# Refining a minibinder against a Patulibacter phosphopantetheine-binding protein

The binder covers a largely helical surface of a phosphopantetheine-binding protein from Patulibacter, where exposed leucines and valines lie among acidic side chains. It is an 82-residue minibinder that faces the target with its first and third helices. Every structure and every effect on binding described here is a computed prediction, with no measurement behind it.

Target sequence: MTPAETSPVPRTIEELRRTVGGLVGEDPDAISDDDDLVLDWALDSVRAMTFVGGLRKAGVEVTLLELTEAPTLSAWWALISARADGAR

Starting binder: SESKEEAKRRRQEGLLPRLLELAAVFKEAFEENVTDPEDIAAAAEAQQKAEDAEEAGDLEGLASSLFRWIAVQAEILRVVLN

Predicted starting complex, target first:
Amino acid sequence: MTPAETSPVPRTIEELRRTVGGLVGEDPDAISDDDDLVLDWALDSVRAMTFVGGLRKAGVEVTLLELTEAPTLSAWWALISARADGAR
Amino acid sequence: SESKEEAKRRRQEGLLPRLLELAAVFKEAFEENVTDPEDIAAAAEAQQKAEDAEEAGDLEGLASSLFRWIAVQAEILRVVLN
Repeated sequence: MTPAETSPVPRTIEELRRTVGGLVGEDPDAISDDDDLVLDWALDSVRAMTFVGGLRKAGVEVTLLELTEAPTLSAWWALISARADGAR
Repeated sequence: SESKEEAKRRRQEGLLPRLLELAAVFKEAFEENVTDPEDIAAAAEAQQKAEDAEEAGDLEGLASSLFRWIAVQAEILRVVLN
């Protein structure tokens, strides 16, 4: 069993929600799957870049530009999970 | 105590100033380091979208466009500065 809890790549949408809650400095349970993370939650571009950098270091190749095209938990989860499966 | 709508308004009030400041920082670094005409054109297109939104008074469009312009510049700079 790998130590999944230390991975910078969220393994569930709930792990992603917790991570994004940290990025915006808010209670993750308050963030709906379809909320606009930029407009509704004022996501910080620098923190978003740090998040993307962590994913890329772990082999999940996404760009900030891709994440900004649909800045929601549901869209981010779909992209990250597809790219994480491909990186194995 | 602060309602959900008051918190959202407070977050949004700070959003544009931060995006404008950061876009200016990235623009300065971009102009100093990036010479590829295709990269220059891509950043200029993103900048133009933000300027169009500002002229139209579309504040949400401006915020979204500024975020995207920063993202375009950041990706190009990441490649150029490696």

Each trial is compared with the reference, the best design up to that point. Substitutions are always in the binder.

Trial 1. A71G removes a helix 3 methyl group that rests against the target's Leu64 and Leu65. The change is predicted to hurt binding, and the reference stands. Glycine only grazes Leu64, so the likely cost is lost hydrophobic packing, perhaps with a less stable helix.

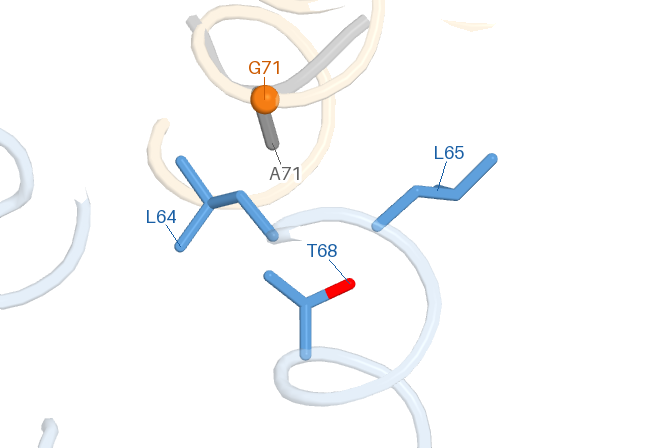
A71G beside target Leu64, Leu65 and Thr68, with the old side chain gray, the new one orange and target residues blue. Dashes in these pictures mark polar contacts in a single prediction; the text goes by what most predictions agree on, which may be fewer bonds.

Trial 2. E45R reverses a charge on helix 2, at a position with no lasting target contact. On a quick pass, it seems to help predicted binding, and it enters the reference. The arginine makes no lasting contact either. Long-range attraction to the acidic target is possible, but the contacts offer no explanation.

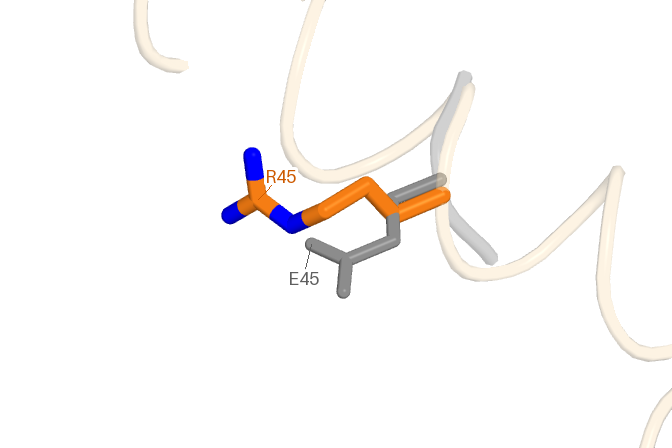
E45R, with no target residue near enough to draw.

Trial 3. L22I+F67I alters helix 1, where Leu22 meets target Val46, and helix 3, where Phe67 lies against target Val38, Leu43, Ser45, Leu64 and Thr68. Predicted binding is essentially unaffected, so neither substitution is kept. Ile67 retains Val38 and Thr68 and adds Asp44, while Ile22 spreads over Asp44, Ser45 and Val46. Other helix 1 residues gain contacts with the target's Ala42 and Asp44, which may offset the missing ring.

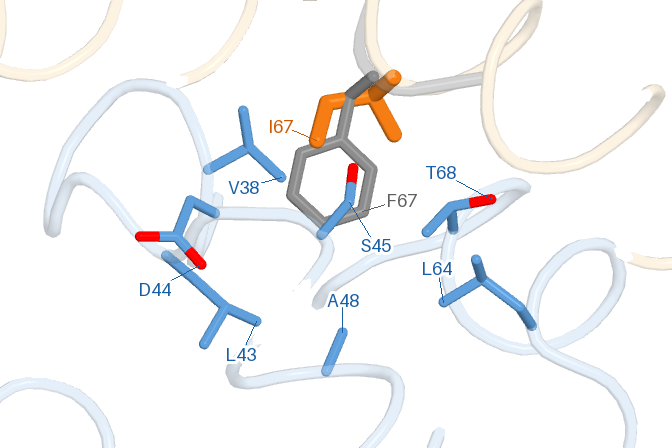
F67I among target Val38, Leu43, Asp44, Ser45, Leu64 and Thr68.

Trial 4. R18N+I70S replaces Arg18 on helix 1, which forms a salt bridge with target Asp44, and Ile70 on helix 3, which brushes target Ser45 and Met49. The pair reads as a loss for predicted binding and is dropped. Asn18 hydrogen-bonds to Asp44, and Ser70 only skims Ser45. Losing either the charge pair or the hydrophobic bulk could be responsible, despite new packing around Asp44.

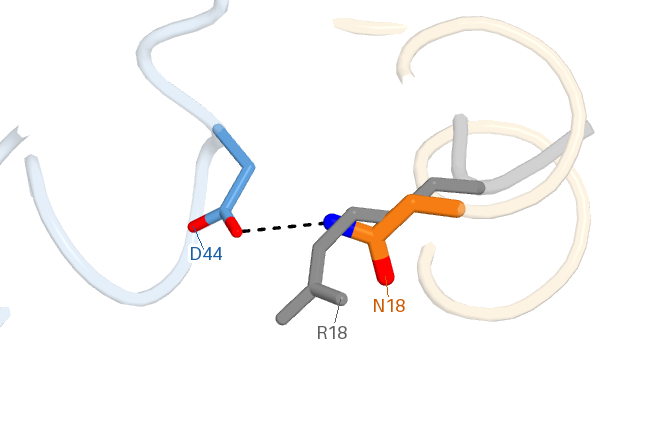
R18N next to target Asp44.

Trial 5. The binder is altered by R11Y+R18S, both on helix 1. Arg11 forms a salt bridge with target Glu26, hydrogen-bonds to the Asp40 backbone and leans on Trp41, while Arg18 pairs with Asp44. The modelled grip is greatly loosened, and the reference stays. No reliable binding arrangement emerges. Removing two positive charges that face acidic residues is a plausible cause, though their shares cannot be separated.

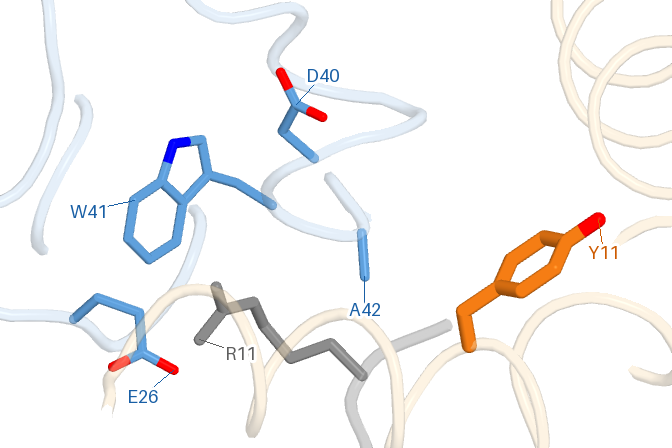
R11Y with target Glu26, Asp40, Trp41 and Ala42.

Trial 6. L22T+A29R changes two helix 1 residues: Leu22, which touches target Val46, and Ala29, which has no stable contact. The change is predicted to help binding, and both substitutions are carried forward. Thr22 lightly touches Ser45 and Val46, and Arg29 stays clear of the target. Binder Ile70 now packs against Ser45 and Arg11 against Glu26, so a subtle reseating may explain the gain.

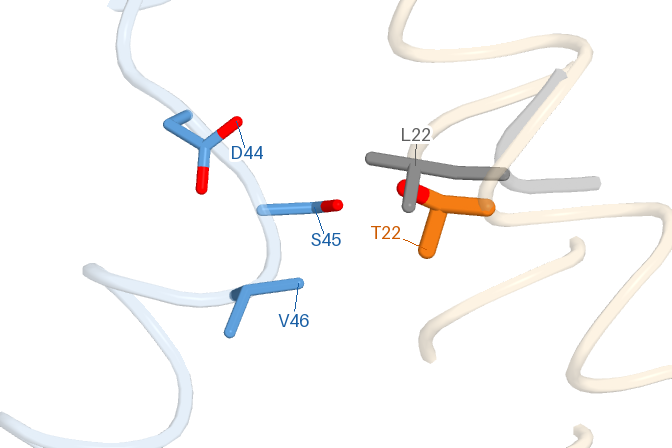
L22T near target Asp44, Ser45 and Val46.

Trial 7. E28K reverses a helix 1 charge that has no regular partner on the target. At first pass it seems neutral for predicted binding, and it is not adopted. Lys28 finds no partner either, and contacts elsewhere shift only a little. Added positive charge is evidently not enough at every position.

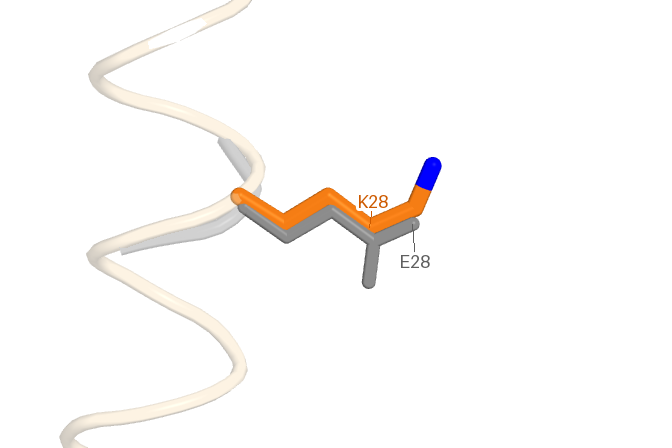
E28K, with no target residue within drawing range.

Trial 8. A42L enlarges a helix 2 residue of the binder that lies off the interface. Computed binding is about the same, and the reference is unchanged. The leucine also makes no consistent contact, so its extra hydrophobic surface presumably has nothing on the target to cover.

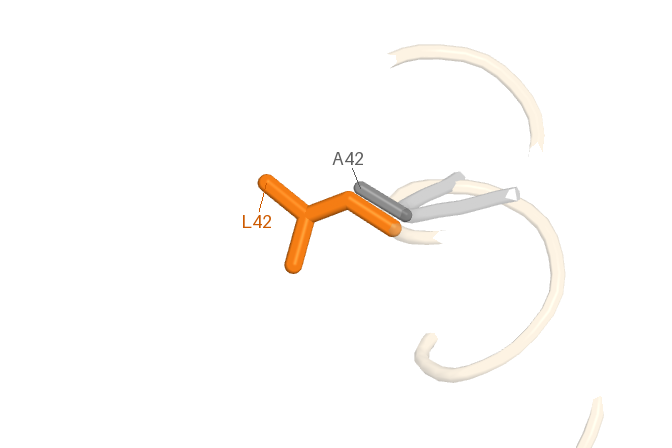
A42L, with no target residue close enough to show.

Trial 9. F67L swaps out the helix 3 ring that spans target Val38, Leu43, Ser45, Leu64 and Thr68. This is a large loss for predicted binding, and Phe67 stays. Leucine no longer reaches Leu43 or Leu64, and the binder also loses its Arg18 bridge to Asp44 and its Glu75 contact with Thr63. The smaller side chain probably underfills the site. Isoleucine missed the same two leucines in trial 3, but there it came with L22I and possibly compensating contacts.

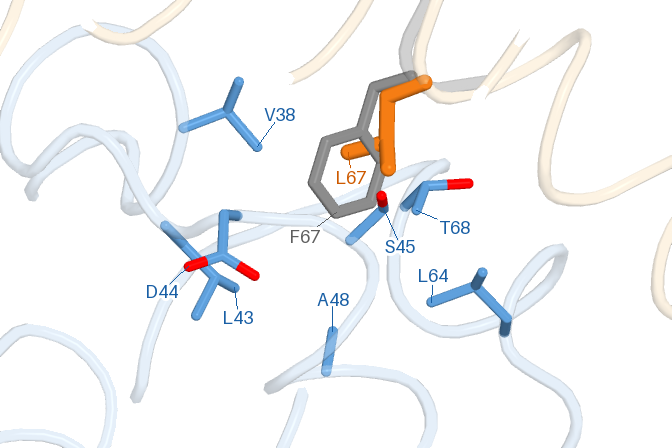
F67L facing target Val38, Leu43, Ser45, Leu64 and Thr68.

Trial 10. The binder is altered by Q12G+L15V on helix 1, where Gln12 hydrogen-bonds to the backbone of target Leu39 and Leu15 rests on target Ala42. Its predicted grip is loosened, and the pair is set aside. Val15 still reaches Ala42, but Gly12 loses touch with the target. The missing hydrogen bond is a likely cause, although both new residues also favor helices less.

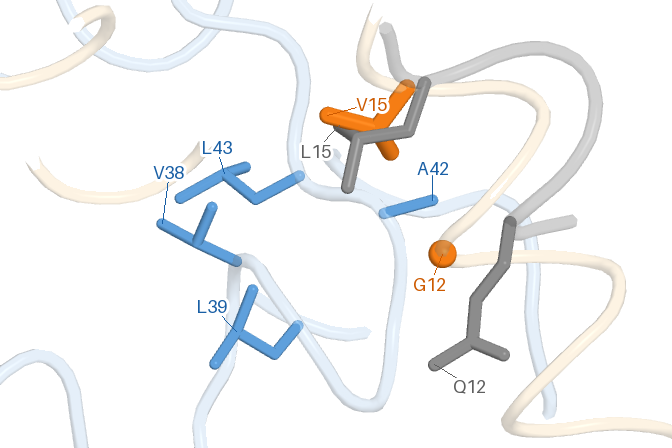
L15V and Q12G beside target Val38, Leu39, Ala42 and Leu43.

Trial 11. R78F replaces a helix 3 arginine that lies against the target's like-charged Arg56. The change is neutral for predicted binding and is not retained. Phe78 still packs against Arg56, and binder Glu75 gains a salt bridge to it. The apparent repulsion may have cost little, as often happens where water screens the charges.

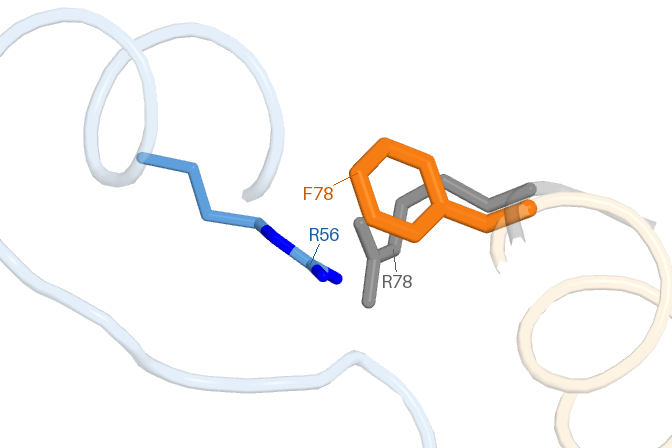
R78F against target Arg56.

Trial 12. L15T+F67Q puts polar residues in place of Leu15 on helix 1, which touches target Ala42, and Phe67 on helix 3, which covers the patch around Val38 and Leu64. A quick look suggests that it badly hurts predicted binding, so the reference holds. Thr15 hardly reaches Ala42. Gln67 keeps Val38 and hydrogen-bonds to Ser45 and the Leu43 backbone. These bonds probably cannot repay the hydrophobic packing lost across both positions.

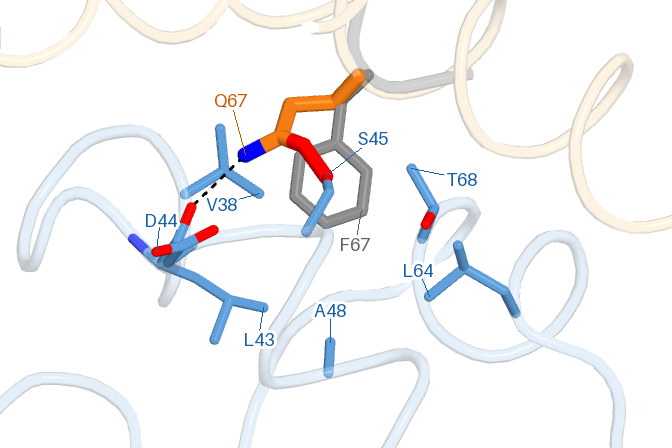
F67Q surrounded by target Val38, Leu43, Ser45, Leu64 and Thr68.

Trial 13. A71E+E75P changes two helix 3 residues: Ala71, against target Leu64 and Leu65, and Glu75, against target Thr63. Predicted binding suffers severely, and both substitutions are discarded. The model finds no dependable placement for the binder. A carboxylate pressed against leucines and a proline inside a helix could each be enough to cause this.

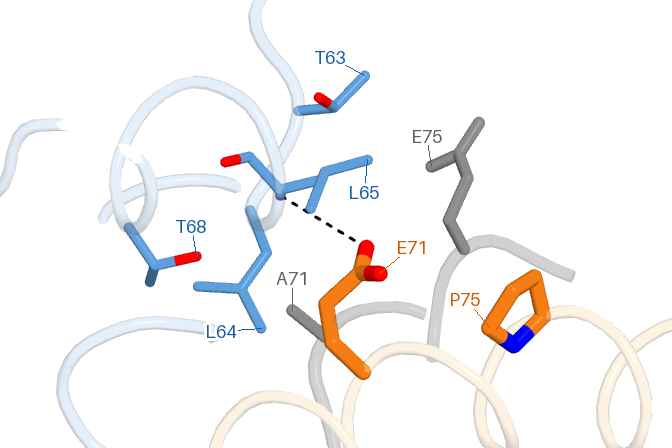
A71E and E75P near target Thr63, Leu64, Leu65 and Thr68.

Trial 14. K49R+A63V alters Lys49 on helix 2, which has no persistent target contact, and Ala63 on helix 3, which just reaches target Leu39. The pair comes out as a gain for predicted binding and joins the reference. Val63 packs against Leu39, and binder Leu15 extends to Leu43 and Asp44, while Arg49 stays off the interface. Better filling beside Leu39 is the likelier explanation, but neither substitution is tested alone.

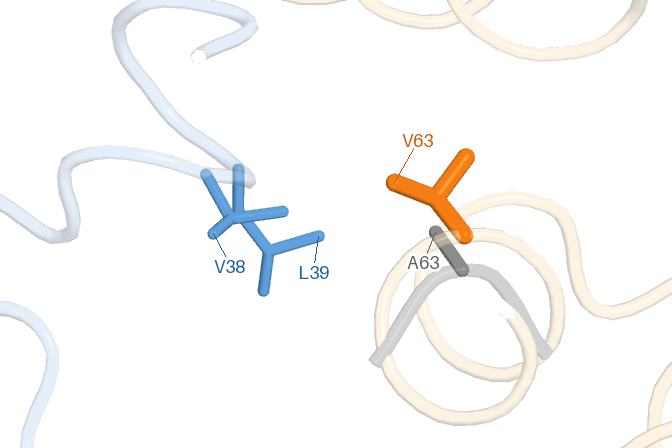
A63V beside target Val38 and Leu39.

Trial 15. The binder is altered by Q12E+E75K. Gln12 on helix 1 packs against target Leu39 and hydrogen-bonds to its backbone, and Glu75 on helix 3 contacts target Thr63. The computed grip is much looser, and the reference is kept. Glu12 still touches Leu39 but loses the hydrogen bond, probably because a carboxylate cannot donate one. Lys75 leaves Thr63 and only brushes Leu65. Both new charges may also be repelled, by the target's Asp40 and Arg56 respectively.

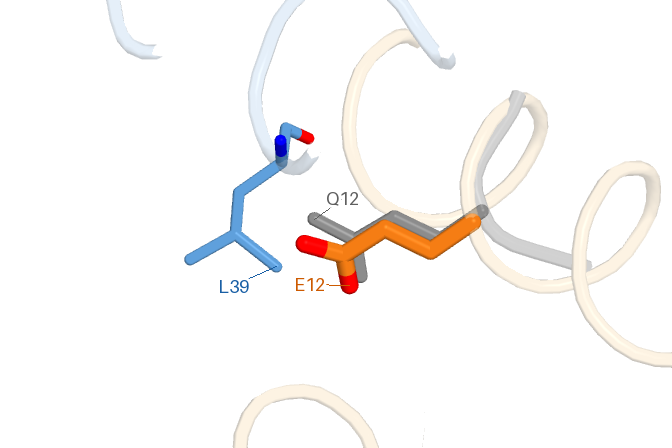
Q12E next to target Leu39.

Trial 16. R68H+R78H replaces two helix 3 arginines. Arg68 lies on target Leu65 and Thr68 and forms a salt bridge with Glu69, while Arg78 lies against Arg56. The change is predicted to be neutral for binding and is not taken up. His68 loses the bridge and keeps only light contacts. His78 stays on Arg56, which again pairs with binder Glu75. The effects may cancel, or both may be small.

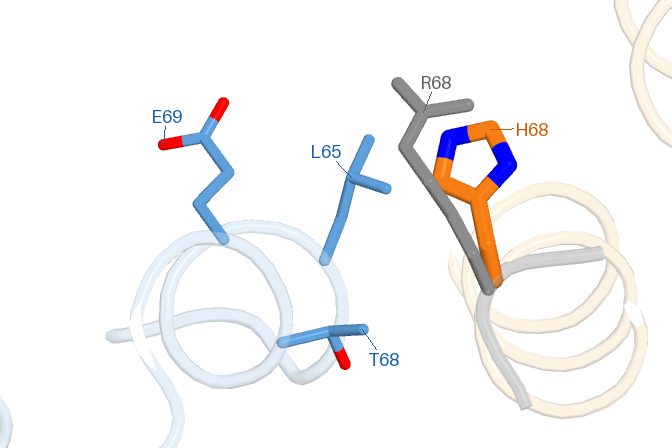
R68H with target Leu65, Thr68 and Glu69.

The best design is the one from trial 14, carrying L22T+A29R+E45R+K49R+A63V. It is predicted to bind far better than the starting binder, and its interface is modelled with confidence.

Final binder: SESKEEAKRRRQEGLLPRLLETAAVFKERFEENVTDPEDIAAAARAQQRAEDAEEAGDLEGLVSSLFRWIAVQAEILRVVLN

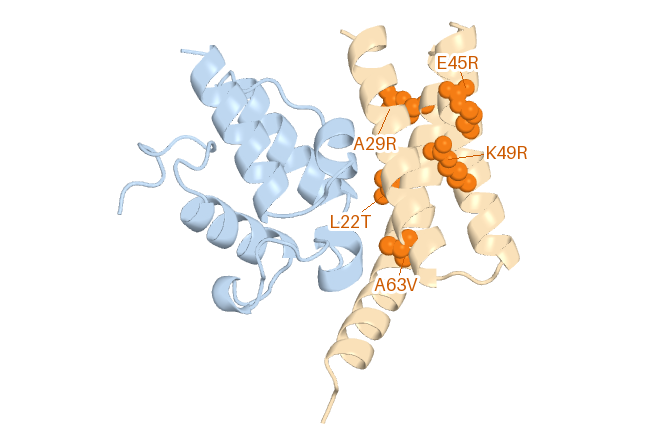
The whole final complex, with the target pale blue, the binder pale orange and the side chains that differ from the start as orange spheres.

The predictions favor a hydrophobic center on the binder's helix 3. Phe67 covers target Val38, Ser45, Leu64 and Thr68, the small Ala71 fits against Leu64 and Leu65, and Val63 meets Leu39. On helix 1, they favor positive Arg11 toward target Glu26, a hydrogen-bond donor such as Gln12 toward the Leu39 backbone, and Leu15 over Ala42 to Asp44. Keeping Arg18, Ile70 and Glu75 is also favored, although the evidence for these and for the helix 1 positions comes from paired substitutions.

Binder positions 68 and 78 appear more tolerant, and extra positive charge away from the interface helps in some places but not all. The predictions argue against shrinking Phe67 without compensation, making the hydrophobic center polar or charged, placing glycine or proline in the contacting helices, and stripping the arginines that face the target's acidic loop residues.